A minibinder against a DUF1460 domain-containing protein, residue by residue

The target is a DUF1460 domain-containing protein, and the sequence shown may be one domain of it. The binder is a helical minibinder of 83 residues. Every structure here is a computer model, and whether each change helps, hurts or leaves binding alone is likewise computed, not measured.

Target sequence: MKVKVWTVLFMSAYLTACAAPGPEKYQTIMDSVTAEKVNKIIRSDVIPSSGENHGEVISRVSSAFLGTPYQADTLIGGPDTPESLVVNFNGVDCFTLADYVEALTRSHDQKSFLHNLTEVRYTGGNVDYLSRRHFFSDWFATTPRNARDVTPDISPDYTTADKQLNRKPDGGEYIPGLGIHSRKINYIPGKAISQQVLDQMRNGDYVGVYSPLEGLDVSHVGIVVRHDGQVWFRNASSLAANRKVVDSPFLEYMRAKPGIVVLRAE

Starting design: MSEQKKKLLFMMEVVKELLENLEKYDVDDDEEEFLENLLEDMEELERMANNGNMSFRSFAAFLNLFEFVAMNFEEIIEELAKK

Co-folded model of the target and the binder:
Amino acid sequence: MKVKVWTVLFMSAYLTACAAPGPEKYQTIMDSVTAEKVNKIIRSDVIPSSGENHGEVISRVSSAFLGTPYQADTLIGGPDTPESLVVNFNGVDCFTLADYVEALTRSHDQKSFLHNLTEVRYTGGNVDYLSRRHFFSDWFATTPRNARDVTPDISPDYTTADKQLNRKPDGGEYIPGLGIHSRKINYIPGKAISQQVLDQMRNGDYVGVYSPLEGLDVSHVGIVVRHDGQVWFRNASSLAANRKVVDSPFLEYMRAKPGIVVLRAE
Amino acid sequence: MSEQKKKLLFMMEVVKELLENLEKYDVDDDEEEFLENLLEDMEELERMANNGNMSFRSFAAFLNLFEFVAMNFEEIIEELAKK
């Protein structure tokens, strides 16, 4: 009698504990205009490209965003605000552009796109604020990996910087609660970008503009595209003259910058 | 005033000083045009900051615009920082 009661209580505790995990859910925020664009890009630019090089598909998918308005701060979440999975093709910043393009390139329908977006934007696919990939280098330094750091493969003239990501000059955190992350960042100085460097760039390479700020890896992100015999930097430009996704001449844009970090998704 | 807004305002002062003293700082015609466009962009970022919406990513976007000045005109940054 006592042993049977103890055994039942023990079994009930195990079953209750096993049934408790995963009640955590997140909201998906996506308007009907965006949903139609997702479906259109997948039908027009991804499905017909089956079997093509991943970078070529990135280049084609990213062209659907040309002229999209620049819009910062479209993501929902914070230290005290539950994270939502935001999909907004009416306005992008440099990082959300990269997230959408990579997630779309991996997808075959809207359902797979939403899943892939969680894995591209969030470490471990966990939709929460502190798992959001806040830094470009999270793309190669956290799992699942979005891309490889190919910067050393592009040029032997790269430099390695030791970063304390998220650290403010006064010792505080830019993103509260994320912590400080020691990270090595490889970059090619802007003045070291030769024609040989340009020749090693591939369609669909993700490029970050290296920042000398100790707490930041890159200040901007865009995509390499090749057309008209030139290398272009496709980027969500906040410049007043642009304020949208544009193609900037790559060398002209980057020679005035501290350097480039090149990530390749395959 | 946030630290990010204070940094934006300081950097706007740097760009204005360069534009007001082209010969002193050896600013050429291409650099002058870039700095004029940069100042317009910084004024837009200031308007965004005044609306309470200068996030870490918006601040990073601003740093991207200013990095040309930081690399090529270090001396003026040091001079004005003593002020």

How does the starting design sit? Helix 3 of the binder does most of the work. In the model, F56 packs against the target's F135, Y174, I175 and L216, while R57 pairs with D93 and lies on F95. Further along, N64 rests on S219 and H220 and hydrogen-bonds to Y253 and K257, E67 hydrogen-bonds to S219, and F68 and M71 cover A256, K257 and P258. Helix 2 adds D41, which packs on L239 and A240, and S55, in the loop before helix 3, reaches D73. Each variant below is built on the parent sequence, the best design so far. A variant predicted to improve on it becomes the new parent; otherwise its substitutions are dropped.

1. R57, near the start of helix 3, forms a salt bridge with the target's D93 and packs on F95. Up, down, or flat: how does the R57K variant affect binding? Down, by prediction, and the parent sequence stays. The model gives no trustworthy placement for K57, so its contacts can't be read. Lysine keeps the positive charge, so charge alone is probably not enough; arginine's broader, flatter head group may suit a site that offers both an acid and an aromatic ring.

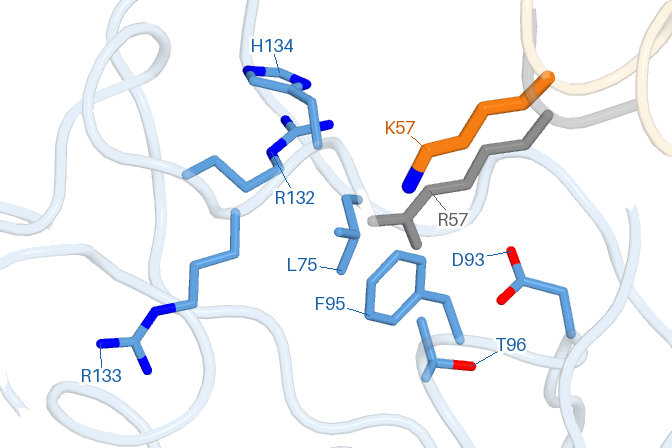
Close-up of R57K near the target's D93 and F95, with the old side chain in gray, the new one in orange and the target's residues in blue. The close-ups each come from a single predicted structure, whose polar contacts are dashed; some don't hold up in repeat predictions, and the text doesn't count them.

2. A60 is a small residue on helix 3 that only grazes the target's L216 and S219. Should A60D go into the next round? No; it is predicted to weaken binding, and alanine stays. The modelled position of D60 is too uncertain to interpret. A likely reason is that aspartate brings both bulk and a negative charge to a spot beside a greasy leucine.

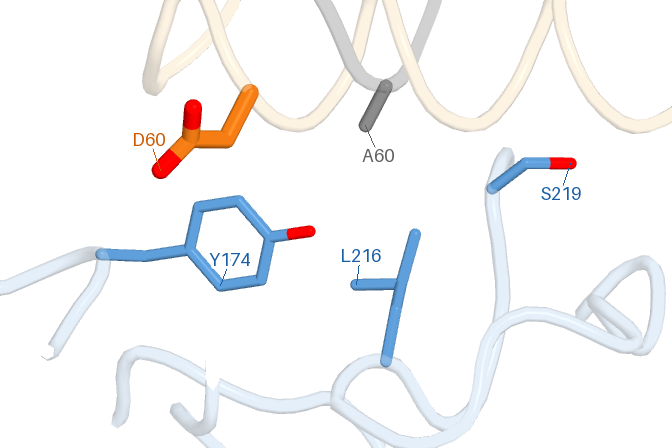
Close-up of A60D, laid onto the earlier design's pose, near the target's Y174, L216 and S219.

3. Two substitutions now arrive together, R57K + F68L. R57 still pairs with D93 and packs on F95, while F68, further along helix 3, packs on A256. Will the pair let the binder engage the target more strongly? No, less strongly, according to the prediction, and neither is kept. Neither new side chain is placed reliably. R57K was already unfavorable alone, so it may account for the drop, but what F68L contributes can't be told from this variant.

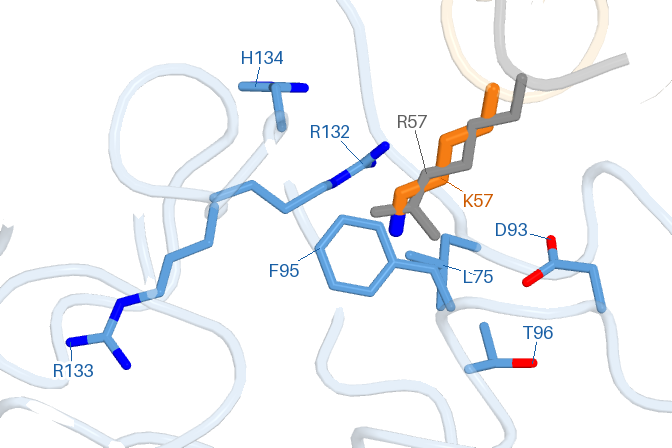
Close-up of the R57K substitution in the R57K + F68L variant, near the target's D93 and F95.

4. N51 lies in a loop and makes no lasting contact with the target. E67, on helix 3, hydrogen-bonds to S219 and packs on P258. Is the N51D + E67W variant predicted to be an improvement on the parent sequence? Yes, an improvement, and both substitutions are carried forward. W67 keeps the hydrogen bond to S219 and now packs on S211, P212, K257 and P258, while N64 gains a hydrogen bond to S219. The wide aromatic surface of tryptophan plausibly helps, but D51 still touches nothing on the target, and the two effects are not separated here.

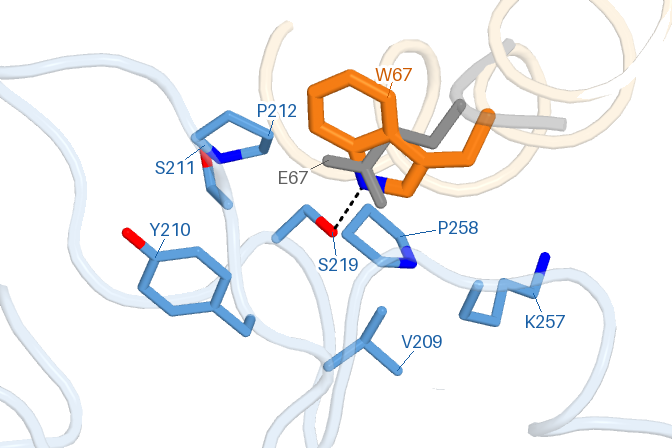
Close-up of the E67W substitution near the target's S211, P212, S219, K257 and P258.

5. In the new parent sequence, W67 covers S211, P212, K257 and P258 and hydrogen-bonds to S219. What does W67V do to predicted binding: up, down, or flat? Down, and by a large margin, so tryptophan stays. The model can't place V67 with confidence. Valine is much smaller and has no polar group in its side chain, so it probably can't cover the same surface or replace the hydrogen bond. With D51 present in both sequences, this comparison does isolate the value of tryptophan over valine.

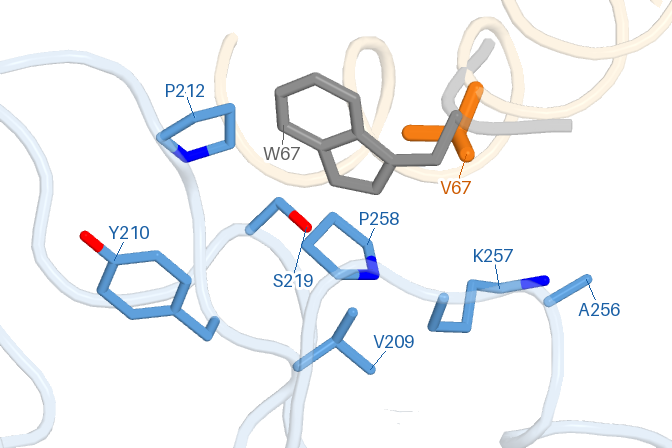
Close-up of W67V near the target's P212, S219, K257 and P258.

6. R57 in the current parent sequence packs on F95; the salt bridge with D93 no longer appears. Is R57N worth taking forward? No; it is expected to undermine binding badly, and arginine remains. No dependable pose emerges for N57. Asparagine is shorter and uncharged, so it likely gives up both the reach and the charge of arginine.

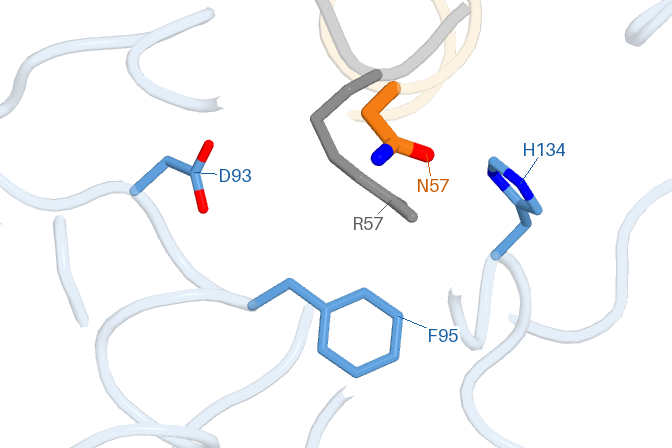
Close-up of R57N near the target's D93, F95 and H134.

7. F59 sits on helix 3 without any steady contact with the target. Will F59H let the binder hold the target more strongly? Yes, more strongly, the prediction says, and H59 joins the parent sequence. H59 makes no steady contact either, but the whole pose shifts. F56 now packs on H134, R57 hydrogen-bonds to the backbone of R133, and A60 packs on L216. In exchange, F34 leaves L239, and N64 loses its hydrogen bonds to S219 and Y253. The gain may come through this resettling, though the contacts alone don't settle the matter.

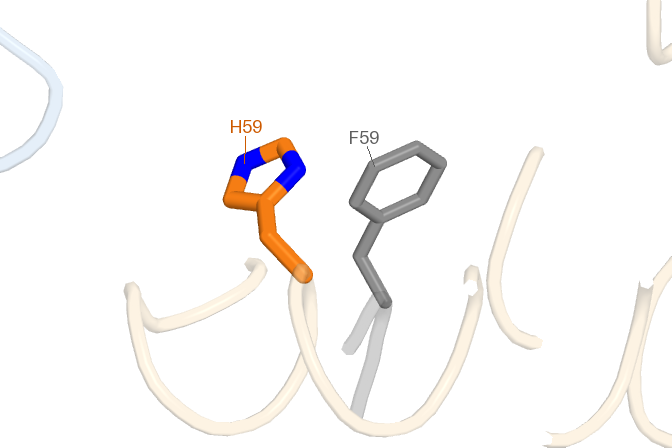
Close-up of F59H, where no target residue is close enough to be drawn.

8. After the shift, R57 packs on F95 and hydrogen-bonds to the backbone of R133. Would you kindly say whether R57K is predicted to improve on this parent sequence? No, a large step backward, and arginine is retained. Once more the model finds no reliable place for K57. Since lysine is also positively charged, the loss again suggests that the shape and hydrogen-bonding capacity of arginine's head group matter here, not just its charge.

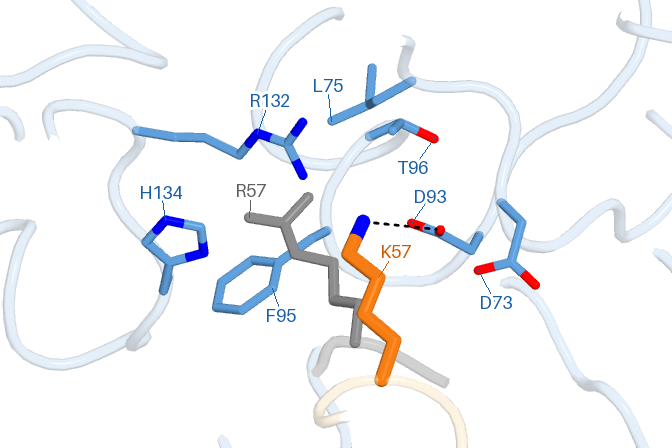
Close-up of R57K near the target's D93, F95 and H134.

9. E40, on helix 2, packs on A240 and forms a salt bridge with R243. Up, down, or flat for E40K? Down, in the computed ranking, and glutamate stays. K40 still packs on A240, but the salt bridge is gone. The likely problem is that lysine and R243 are both positive, so an attraction is replaced by a repulsion.

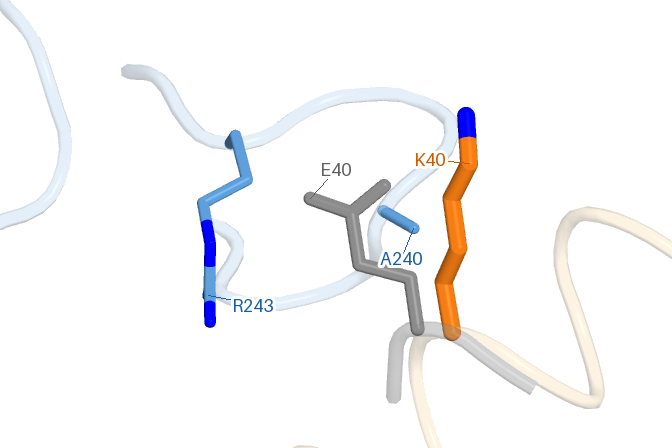
Close-up of E40K near the target's A240 and R243.

10. N64, in the middle of the helix 3 contact, packs on S219 and H220. Does N64L belong in the next round? No; it is predicted to damage binding severely, and asparagine is kept. L64 has no confidently modelled position. Leucine is similar in size but lacks the polar amide of asparagine, which may be what suits this neighborhood.

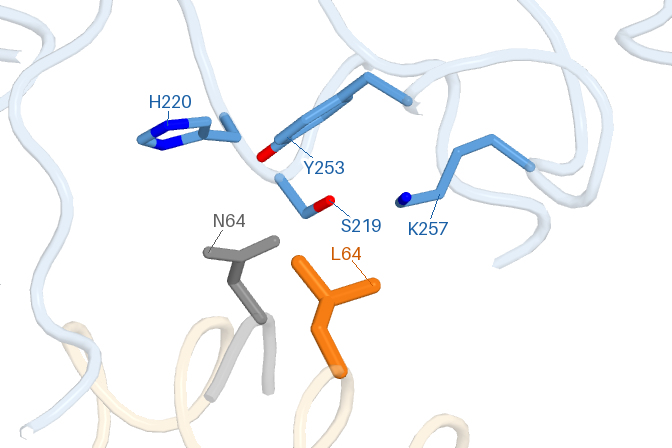
Close-up of N64L, laid onto the earlier design's pose, near the target's S219, H220, Y253 and K257.

11. A61 lies on helix 3 with only a glancing approach to Y70, and L63, on the same helix, packs on L213. Will A61P + L63M together strengthen the binder's grip? No, it is expected to be far weaker, and both are dropped. P61 and M63 keep the contacts of the residues they replace. Elsewhere R57 gains packing on L75, and S55 loses its hydrogen bond to D73. Proline tends to disrupt a helix, which could be the cause, but the pair was not split, so neither substitution can be blamed with certainty.

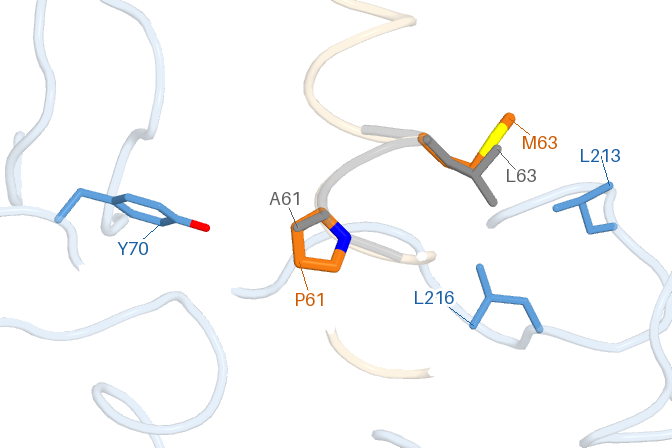
Close-up of A61P + L63M near the target's Y70, L213 and L216.

12. E40 still packs on A240 and pairs with R243. With respect to the target, is E40Y predicted to be an improvement? No, roughly equal, so the parent sequence is unchanged. Y40 loses the salt bridge but packs on both A240 and R243. That added packing may offset the lost charge pairing, and a neutral ring avoids setting like charges against each other.

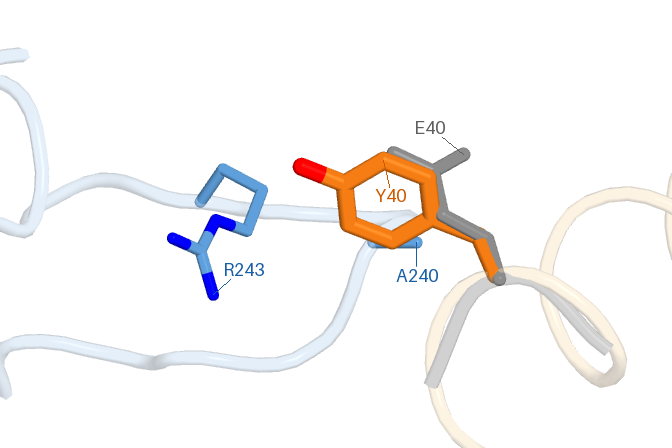
Close-up of E40Y near the target's A240 and R243.

13. F56, at the start of helix 3, packs on H134, F135, Y174, I175 and L216. How does F56L affect binding: up, down, or flat? Up, by prediction, and L56 enters the parent sequence. The smaller leucine keeps H134, F135 and Y174 but gives up I175 and L216. Meanwhile H59 gains packing on P169 and a hydrogen bond to Y174, and A60 packs on S219. S55 and S58 lose their hydrogen bonds to D73. One plausible reading is that a less bulky residue at 56 leaves room for H59 to take part.

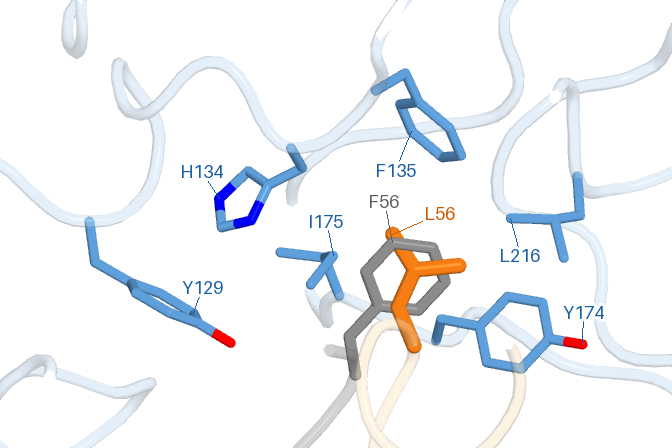
Close-up of F56L near the target's H134, F135, Y174, I175 and L216.

14. N64 again packs on S219 and H220. Should N64T be adopted? No; it is predicted to be much worse, and asparagine stays. This is puzzling, because T64 hydrogen-bonds to S219, both to its backbone and to its side chain, and packs on H220. L56 also gains I175, and W67 gains P212. Against that, A60 loses L216 and L65 loses L239. These contacts don't explain so large a drop.

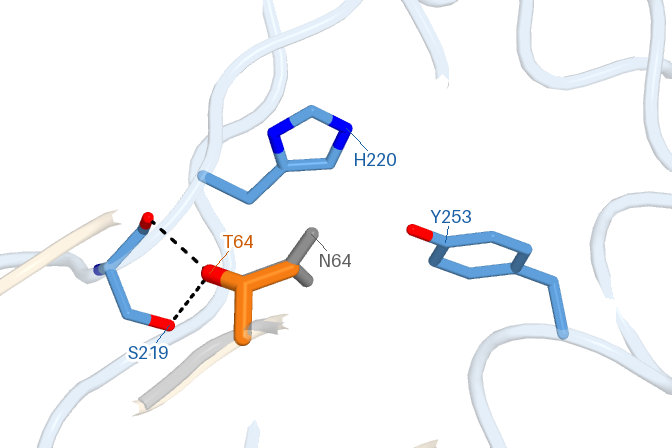
Close-up of N64T near the target's S219, H220 and Y253.

15. S2 sits on helix 1, with no steady contact with the target. Will S2T make the binder engage more strongly? No, about as strongly, by prediction, and serine is kept. T2 doesn't touch the target either. The model does lose N64's packing on S219 and W67's on P258, yet the ranking hardly moves. A small, conservative change away from the interface would be expected to matter little.

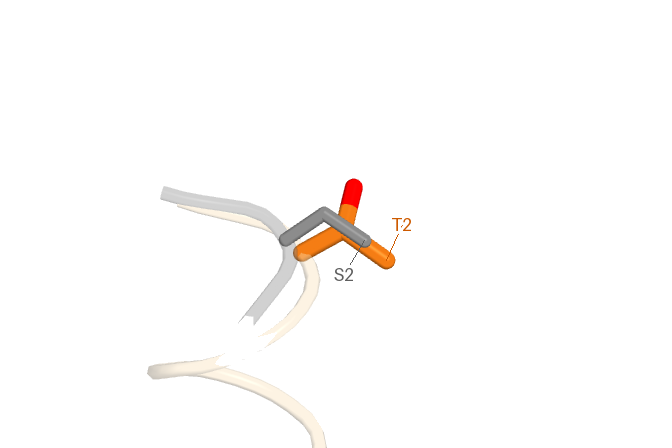
Close-up of S2T, where no target residue is close enough to be drawn.

16. E40 keeps its packing on A240 and its salt bridge with R243. Is E40I predicted to beat the parent sequence? No, the two come out roughly equal, and glutamate remains. I40 still packs on A240 but can't pair with R243. As with tyrosine, a neutral side chain seems to be tolerated, which suggests that the salt bridge is not essential.

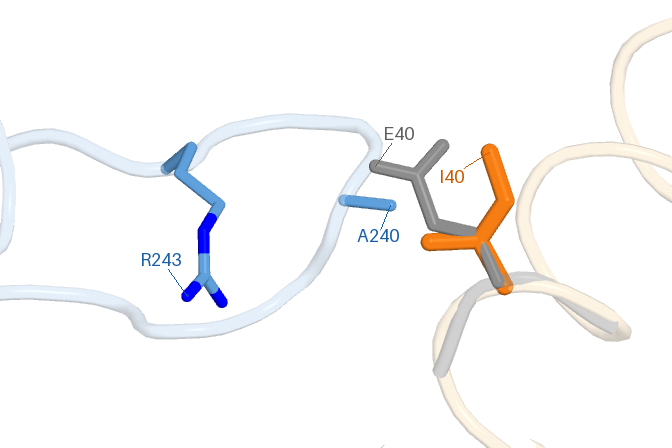
Close-up of E40I near the target's A240 and R243.

17. S2T returns alongside a new change, S2T + N64D. S2 touches nothing on the target, and N64 packs on S219 and H220. Up, down, or flat? Down, the prediction says, and neither is kept. D64 holds the packing on S219 and H220 and adds a salt bridge with K257, while L65 loses L239. Because S2T alone is nearly neutral, N64D is the likelier source of the loss. The new charge pairing evidently doesn't make up for losing the amide.

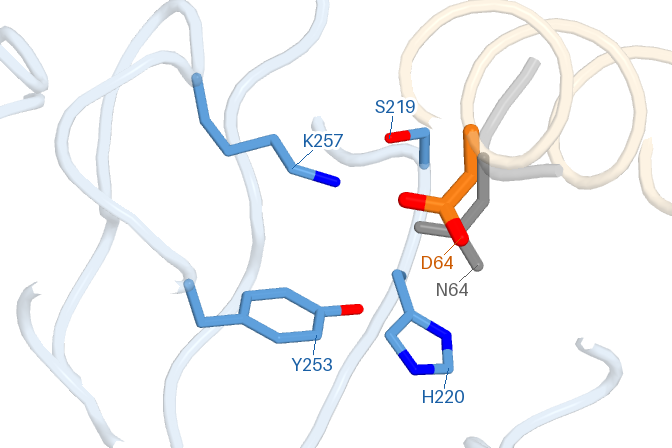
Close-up of the N64D substitution in the S2T + N64D variant, near the target's S219, H220, Y253 and K257.

Which design ends up best? It is the parent sequence left by F56L, which carries N51D, E67W, F59H and F56L, and it is predicted to be far better than the starting design.

Final design: MSEQKKKLLFMMEVVKELLENLEKYDVDDDEEEFLENLLEDMEELERMANDGNMSLRSHAAFLNLFWFVAMNFEEIIEELAKK

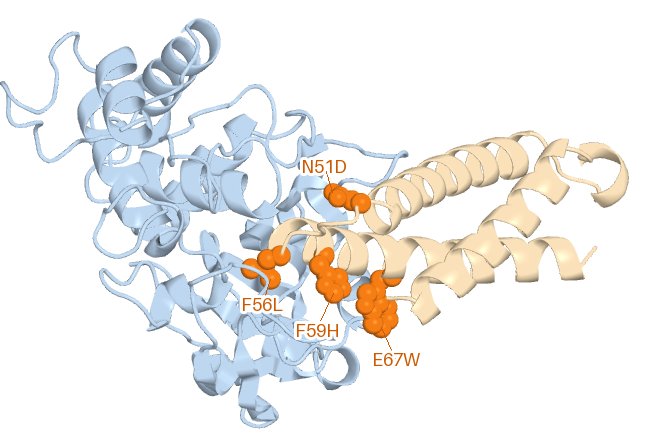
The whole final complex, with the target in pale blue, the binder in pale orange and the side chains that differ from the start as orange spheres.

What does this target want from a binder? The predictions favor a helix that lays a mixed surface, part greasy and part polar, across several target loops and the strand residues S219 and H220. Position 57 wants arginine, above F95: lysine and asparagine both fare worse, so neither charge alone nor a short polar group seems to serve. Position 64 wants asparagine, beside S219 and H220. Leucine, threonine and, less certainly, aspartate lose ground there, even when new hydrogen bonds or a salt bridge appear.

Position 67 favors a broad aromatic residue over K257 and P258. Tryptophan is far ahead of valine, though its advantage over the original glutamate was seen only together with N51D, whose own effect remains unknown. Position 56 favors leucine over phenylalanine, against H134, F135 and Y174, at least once histidine is at 59. Histidine is favored over phenylalanine at 59, and in the final model it packs on P169, Y174 and L213 and hydrogen-bonds to Y174.

At position 40, near A240 and R243, glutamate, tyrosine and isoleucine look interchangeable, but a positive charge is best avoided. Position 60, close to L216 and S219, is better left small and uncharged than given an aspartate. A proline at 61 is a risk, though it was tested only alongside L63M. D41, which pairs with R243 and hydrogen-bonds to the backbone of A240, looks useful in the final model, but no substitution has tested it.